# Mutational analysis of a minibinder against a DUF1858 domain-containing protein

The target was a bacterial DUF1858 domain-containing protein.

Target sequence: MQEPGETQPETSGTNKVNITKEMTTGEVTEKYPATREVFSKHFGKSCFDCPAFGTEDVNLACMMHNTDVEMFVSELIEAAQKELDSKAS

Starting binder sequence: SETRRMIRKVRRLLRLVQRMLREYEADAEASERAIRLLRIEVRRAKRNLRQLERQLRAEEAAGGNN

Structure prediction before any mutation:
Amino acid sequence: MQEPGETQPETSGTNKVNITKEMTTGEVTEKYPATREVFSKHFGKSCFDCPAFGTEDVNLACMMHNTDVEMFVSELIEAAQKELDSKAS
Amino acid sequence: SETRRMIRKVRRLLRLVQRMLREYEADAEASERAIRLLRIEVRRAKRNLRQLERQLRAEEAAGGNN
């Protein structure tokens, strides 16, 4: 593998997690696969077997699963950040 | 209102899940587990819709004209 000619940047490697309650559950889990463990914990592991999984936004999903949305989003961000940090190292 | 917005979202989800359920029930190869989970989702959406509609009426009564 060669990297010709260009100066290499030392500034890359920091990723910012972007998860909001307005994103769909599908968008979140596709962008940040580690968030699946958070969905399993609060919604049950069977939620991924439902063909409709991924169609509702996180806010609506939390309401339907009687889950505090602010707590849920913070856990999604933590899981996603942990995965990104492990990949950057 | 936020409650009205959520009602619209739940109605949209309900229509989608009911369509999926009809398609899965008509497919001889469809997973029975998937069908069961879709039925649960329909039931959950209907329950939440009723709760949201009650909430909207309470908000309108408390505000007198909202």

None of these binders was made or assayed; all structures and binding effects are computational predictions.

## 1. Lys9Thr and Leu37Ile

Introduced into the starting binder, the first template, Lys9Thr and Leu37Ile were predicted to destabilize the complex severely. Binder Lys9, in helix 1, had formed salt bridges with target Glu22 and Asp57, while Leu37, in helix 2, had rested against target Asp49 and Cys50. Threonine lacks the charge and isoleucine branches nearer the backbone, but the mutant could not be placed reliably on the target, leaving the cause unresolved.

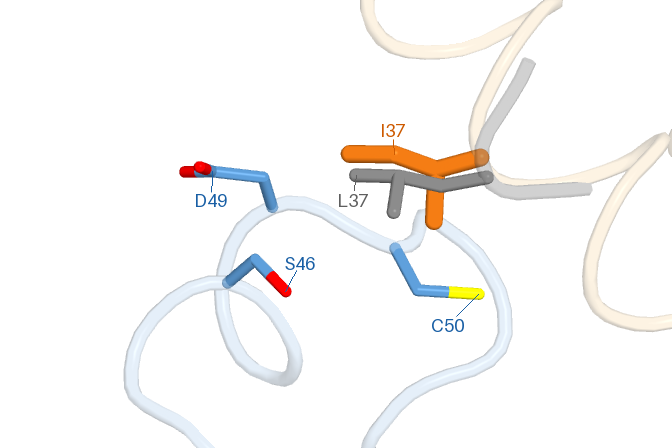
Leu37Ile near target Ser46, Asp49 and Cys50, with the old side chain gray, the new one orange and target residues blue. Dashes in these pictures mark polar contacts in a single prediction; the text follows the consensus of the predictions, so the two can differ.

## 2. Met6Phe

Predicted affinity rose with Met6Phe in helix 1. Methionine had lain against target Leu60 and Met63; phenylalanine kept both and reached Asn59. Binder Lys9 gained contact with target Leu60 as Leu13 lost it, and binder Asn48 and Leu52 parted from target Met63. The rigid ring probably covered this nonpolar patch better. This mutant became the template.

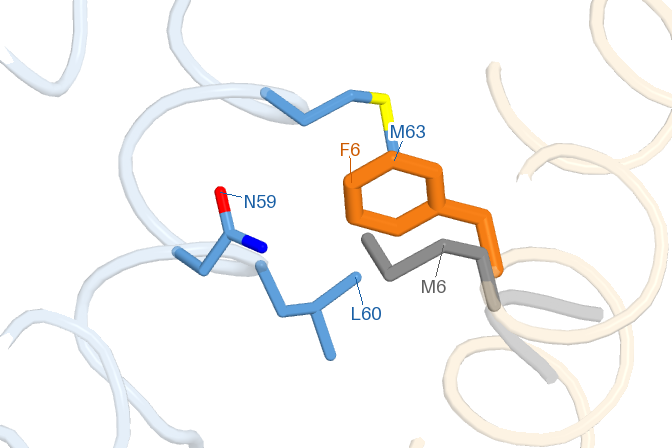
Met6Phe beside target Asn59, Leu60 and Met63.

## 3. Phe6Met and Leu13Tyr

Combining the reversion Phe6Met with Leu13Tyr in helix 1 left predicted binding about the same. Met6 gave up target Asn59, whereas Tyr13 added target Ala52 and Leu60 to leucine's partners, Glu56 and Met64. Since methionine had been the less favorable residue at position 6, tyrosine may have offset the reversion. The template was retained.

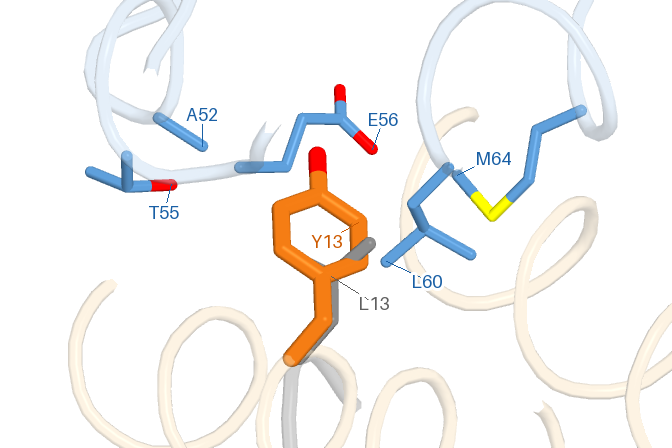
Leu13Tyr among target Ala52, Thr55, Glu56, Leu60 and Met64.

## 4. Leu13Arg and Ala45Phe

The predicted effect of Leu13Arg with Ala45Phe was strongly negative. Arg13 hydrogen-bonded to the backbone of target Thr55 but left Met64, and binder Leu16 lost its contact with Thr55. In helix 2, where alanine had only grazed target Met64, Phe45 met Glu56, Leu60 and Met64. Despite these additions, the larger side chains may have crowded the interface; their separate effects were unknown.

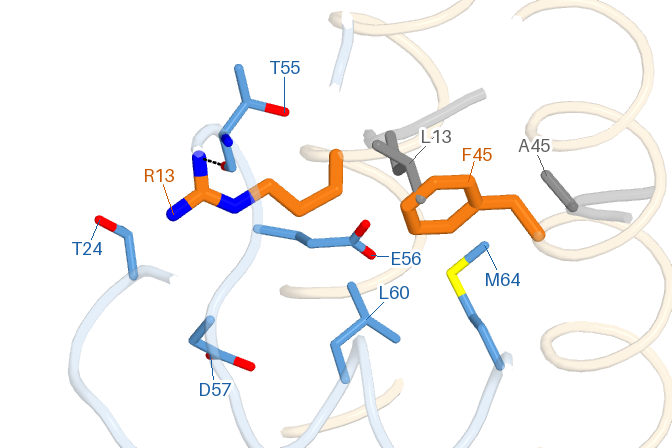
Leu13Arg and Ala45Phe with target residues including Thr55, Glu56, Leu60 and Met64.

## 5. Glu2Asp and Phe6Tyr

With Glu2Asp and Phe6Tyr, both in helix 1, predicted binding was much weaker. Shortening Glu2 removed a marginal contact with target Asn59. Tyr6 formed a hydrogen bond to Asn59 and stayed against target Met63, but no longer covered Leu60. Accommodating the hydroxyl may have drawn the ring off that nonpolar surface, although Asp2 could also have contributed.

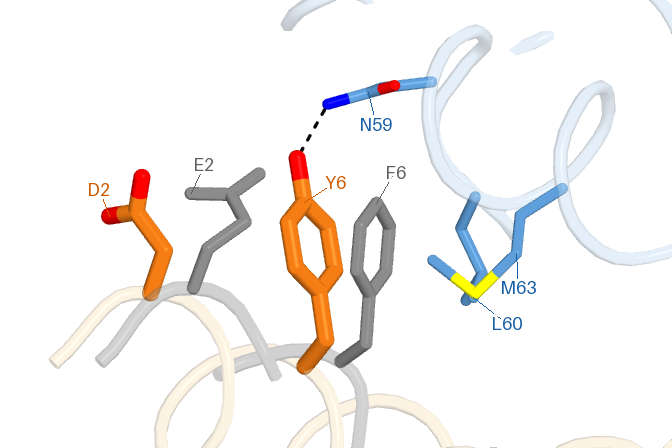
Phe6Tyr and Glu2Asp near target Asn59, Leu60 and Met63.

## 6. Asn65Val

Asn65Val was predicted to be harmless but brought no gain, and it was not carried forward. Neither side chain, in the binder's C-terminal loop, engaged the target consistently, which probably explained why polarity mattered so little there.

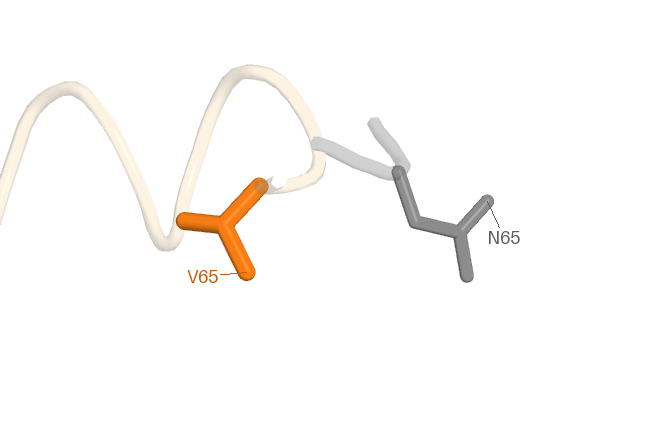
Asn65Val, with the old binder superimposed on the new pose and no target residue near enough to draw.

## 7. Leu13Gly

Leu13Gly made predicted affinity fall sharply. Leucine had spanned target Glu56 and Met64, whereas glycine made no lasting contact. New hydrogen bonds from binder Arg44 and Asn48 to the backbone of Met64 did not compensate. Removing the side chain probably left a gap in the interface, and glycine's flexibility may also have weakened helix 1.

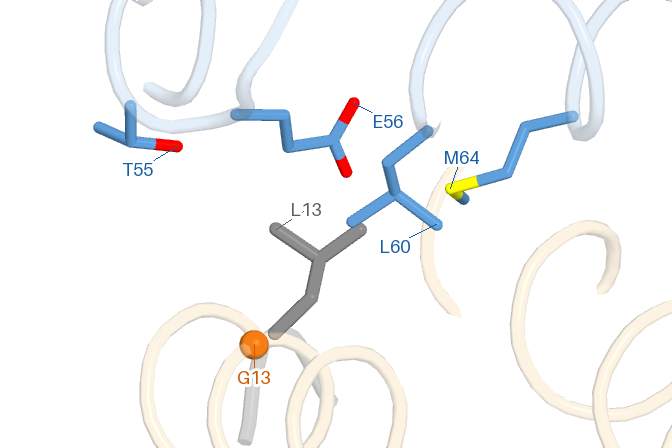
Leu13Gly with target Thr55, Glu56, Leu60 and Met64.

## 8. Glu41Asp and Arg44His

The helix 2 pair Glu41Asp and Arg44His was predicted to be harmful. Glu41 had held a negative charge near target Glu56; the shorter Asp41 instead brushed target Cys50 and Ala52. His44 kept arginine's contact with target Met64 and added a hydrogen bond to its backbone. Both changes looked favorable locally, so the contacts did not explain the result.

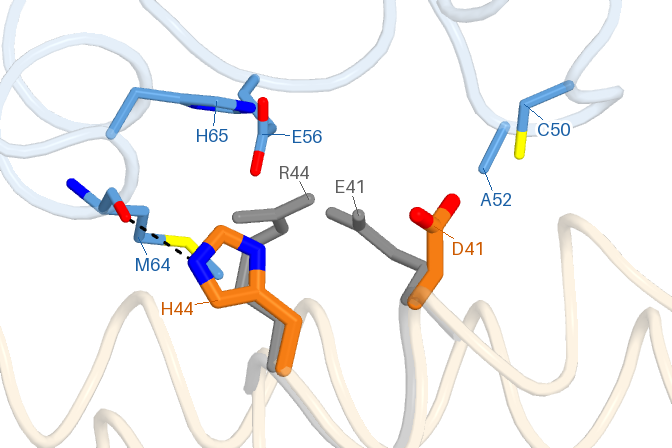
Arg44His and Glu41Asp with target Cys50, Ala52, Glu56, Met64 and His65.

## 9. Ala45Trp

Ala45Trp was predicted to destabilize the complex greatly. Alanine had sat just within reach of target Met64, and no dependable bound arrangement emerged with tryptophan. The bulky indole probably could not fit between helix 2 and the target.

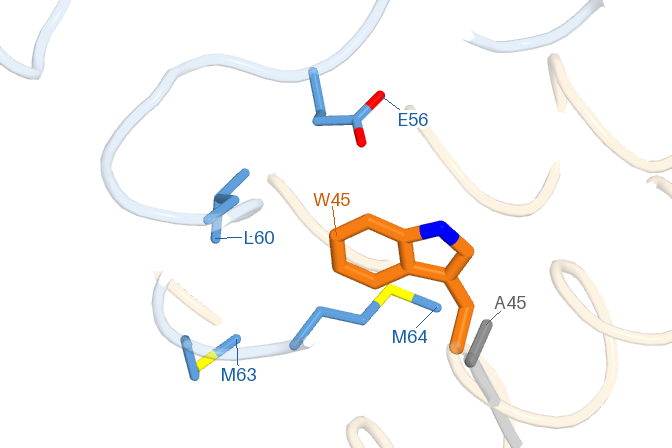
Ala45Trp with target Glu56, Leu60, Met63 and Met64.

## 10. Ala45Leu

For Ala45Leu, predicted binding was far weaker than for the template. Leucine engaged target Met64 more fully than alanine had, but binder Arg44 left Met64 for a hydrogen bond with target His65, and binder Lys9 lost target Leu60. Together with the phenylalanine and tryptophan mutants, this suggested that position 45 had room only for a small residue.

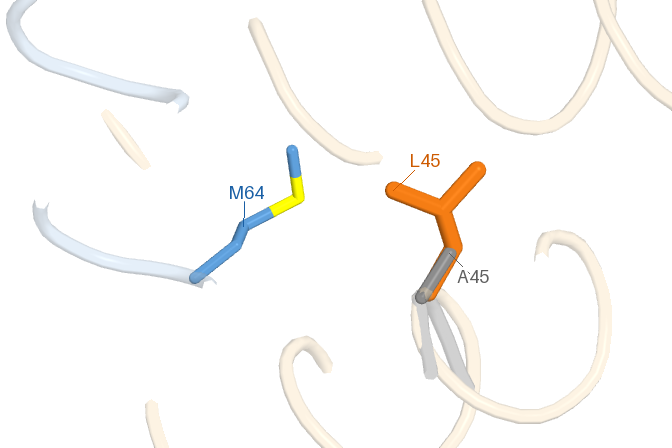
Ala45Leu beside target Met64.

## 11. Leu38Gln

Leu38Gln in helix 2 had a large negative predicted effect. Leucine had rested against target Pro51, as had binder Met20, Tyr24 and Ala34. The mutant's placement was too uncertain to assign contacts, but a polar amide was plausibly ill suited to this largely hydrophobic cluster around the proline ring.

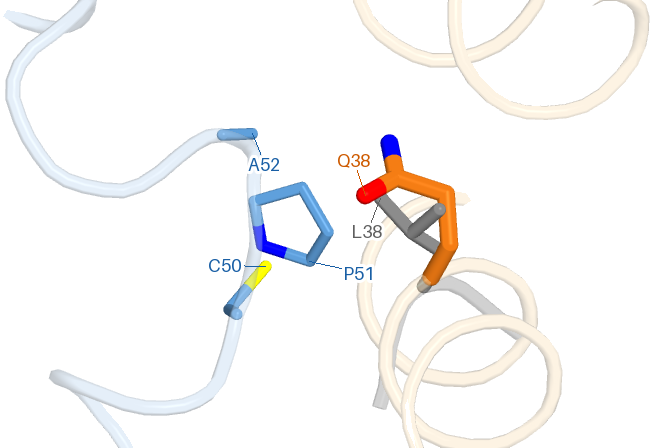
Leu38Gln near target Cys50, Pro51 and Ala52.

## 12. Leu13Tyr and Gln51Arg

Together, Leu13Tyr and Gln51Arg were predicted to stabilize the complex. Tyr13 kept leucine's contacts with target Glu56 and Met64, extended to Ala52 and Leu60, and hydrogen-bonded to Glu56. In helix 2, binder Arg51 skimmed target Met63, where glutamine had made no persistent contact. Binder Asn48 also gained a hydrogen bond to the Met64 backbone, and binder Leu52 returned to Met63.

Mutant 3 pointed to tyrosine as the likelier source of the gain, its ring and hydroxyl suiting a partly nonpolar, partly acidic surface, although Arg51 was never examined alone. Both mutations joined Phe6 in the new template.

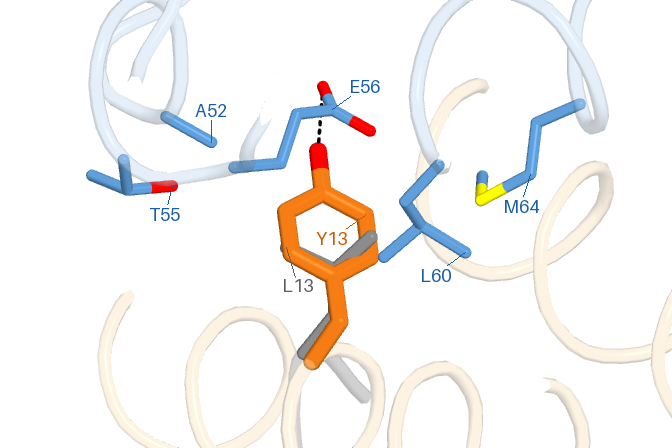
Leu13Tyr with target Ala52, Thr55, Glu56, Leu60 and Met64.

## 13. Tyr24Ile and Ala34Arg

With Tyr24Ile in helix 1 and Ala34Arg in helix 2, predicted affinity fell steeply. Both positions touched target Pro51 before and after, so the contacts offered no explanation. Losing the aromatic face, or placing a long charged side chain beside the proline, may have spoiled the fit.

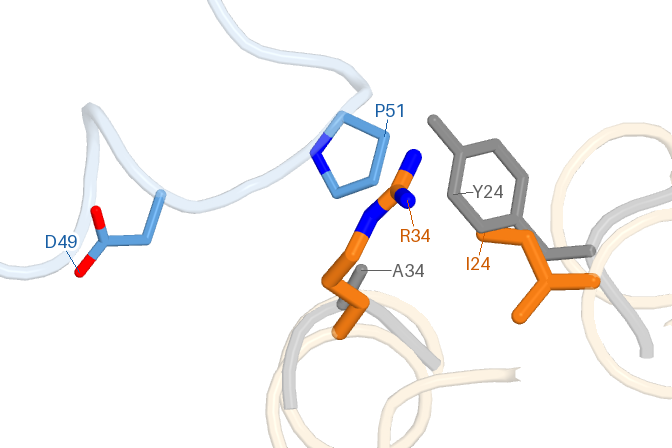
Ala34Arg and Tyr24Ile near target Asp49 and Pro51.

## 14. Arg33Tyr

Arg33Tyr in helix 2 was predicted to be neutral and was not adopted. Arginine's salt bridge with target Asp49 gave way to a hydrogen bond and close packing with the same residue. The carboxylate appeared to accept a charged or an uncharged donor about equally.

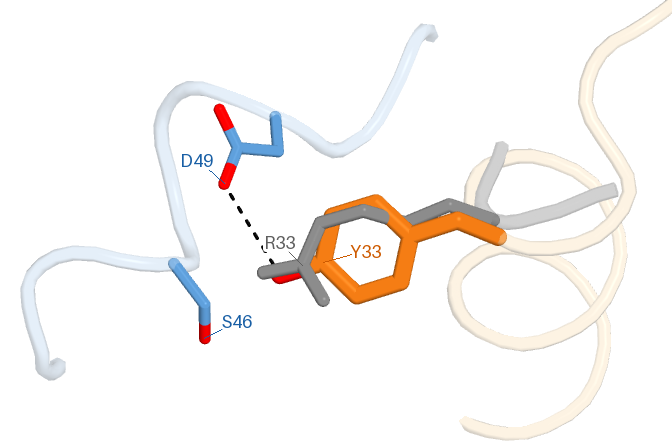
Arg33Tyr beside target Ser46 and Asp49.

## 15. Lys9Leu and Leu38Met

The mutant carrying Lys9Leu and Leu38Met showed weaker predicted binding. Leu9 preserved lysine's contact with target Leu60 but could not form its salt bridge with Asp57. Met38, like leucine, lay against target Pro51. The lost charge pair was a plausible cause, though a poorer fit of the flexible methionine could not be excluded.

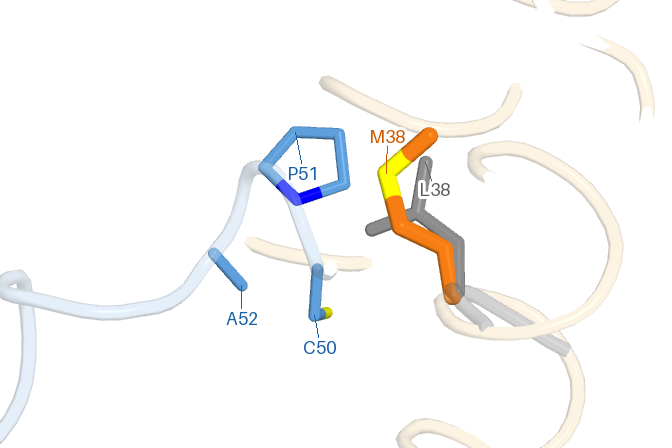
Leu38Met near target Cys50, Pro51 and Ala52.

## 16. Tyr13Phe and Leu37Phe

Tyr13Phe with Leu37Phe left predicted affinity essentially unchanged, and the template was kept. Phe13 retained target Ala52, Glu56 and Met64 but lost Leu60 and the hydrogen bond to Glu56. Phe37 added target Ser46 to leucine's contacts with Asp49 and Cys50. Either both mutations mattered little, or a loss at one site balanced a gain at the other.

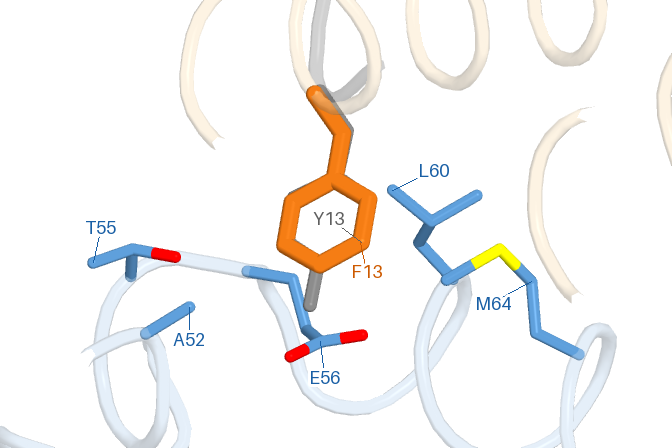
Tyr13Phe among target Ala52, Thr55, Glu56, Leu60 and Met64.

## Final design and target preferences

The best design was mutant 12, which carried Met6Phe, Leu13Tyr and Gln51Arg. Its interface was modelled with confidence, and its predicted binding was stronger than that of the starting binder.

Final binder sequence: SETRRFIRKVRRYLRLVQRMLREYEADAEASERAIRLLRIEVRRAKRNLRRLERQLRAEEAAGGNN

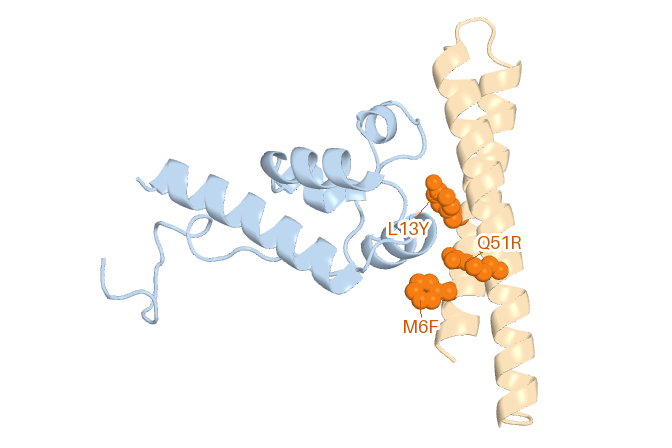
The final complex, with the target pale blue, the binder pale orange and side chains that differ from the start as orange spheres.

On binder helix 1, the predictions favored phenylalanine at position 6, over target Asn59, Leu60 and Met63, and an aromatic residue at position 13, against target Ala52, Glu56 and Met64. They also supported keeping a positive charge at position 9 for target Asp57, although that position was only changed alongside others. On helix 2, they favored a hydrogen-bond donor at position 33 for target Asp49, a small alanine at 45, and leucine at 38, which enclosed target Pro51 with binder Met20, Tyr24 and Ala34.

Single mutations argued against glycine at position 13, a polar amide at 38 and bulk at 45. Paired mutations cast less specific doubt on tyrosine at 6, arginine at 13 or 34, isoleucine at 24 or 37, and shorter side chains at 41 and 44. Overall, the predictions favored well-fitted nonpolar surfaces with polar partners for the target's acidic residues, and extra contacts alone did not ensure a gain.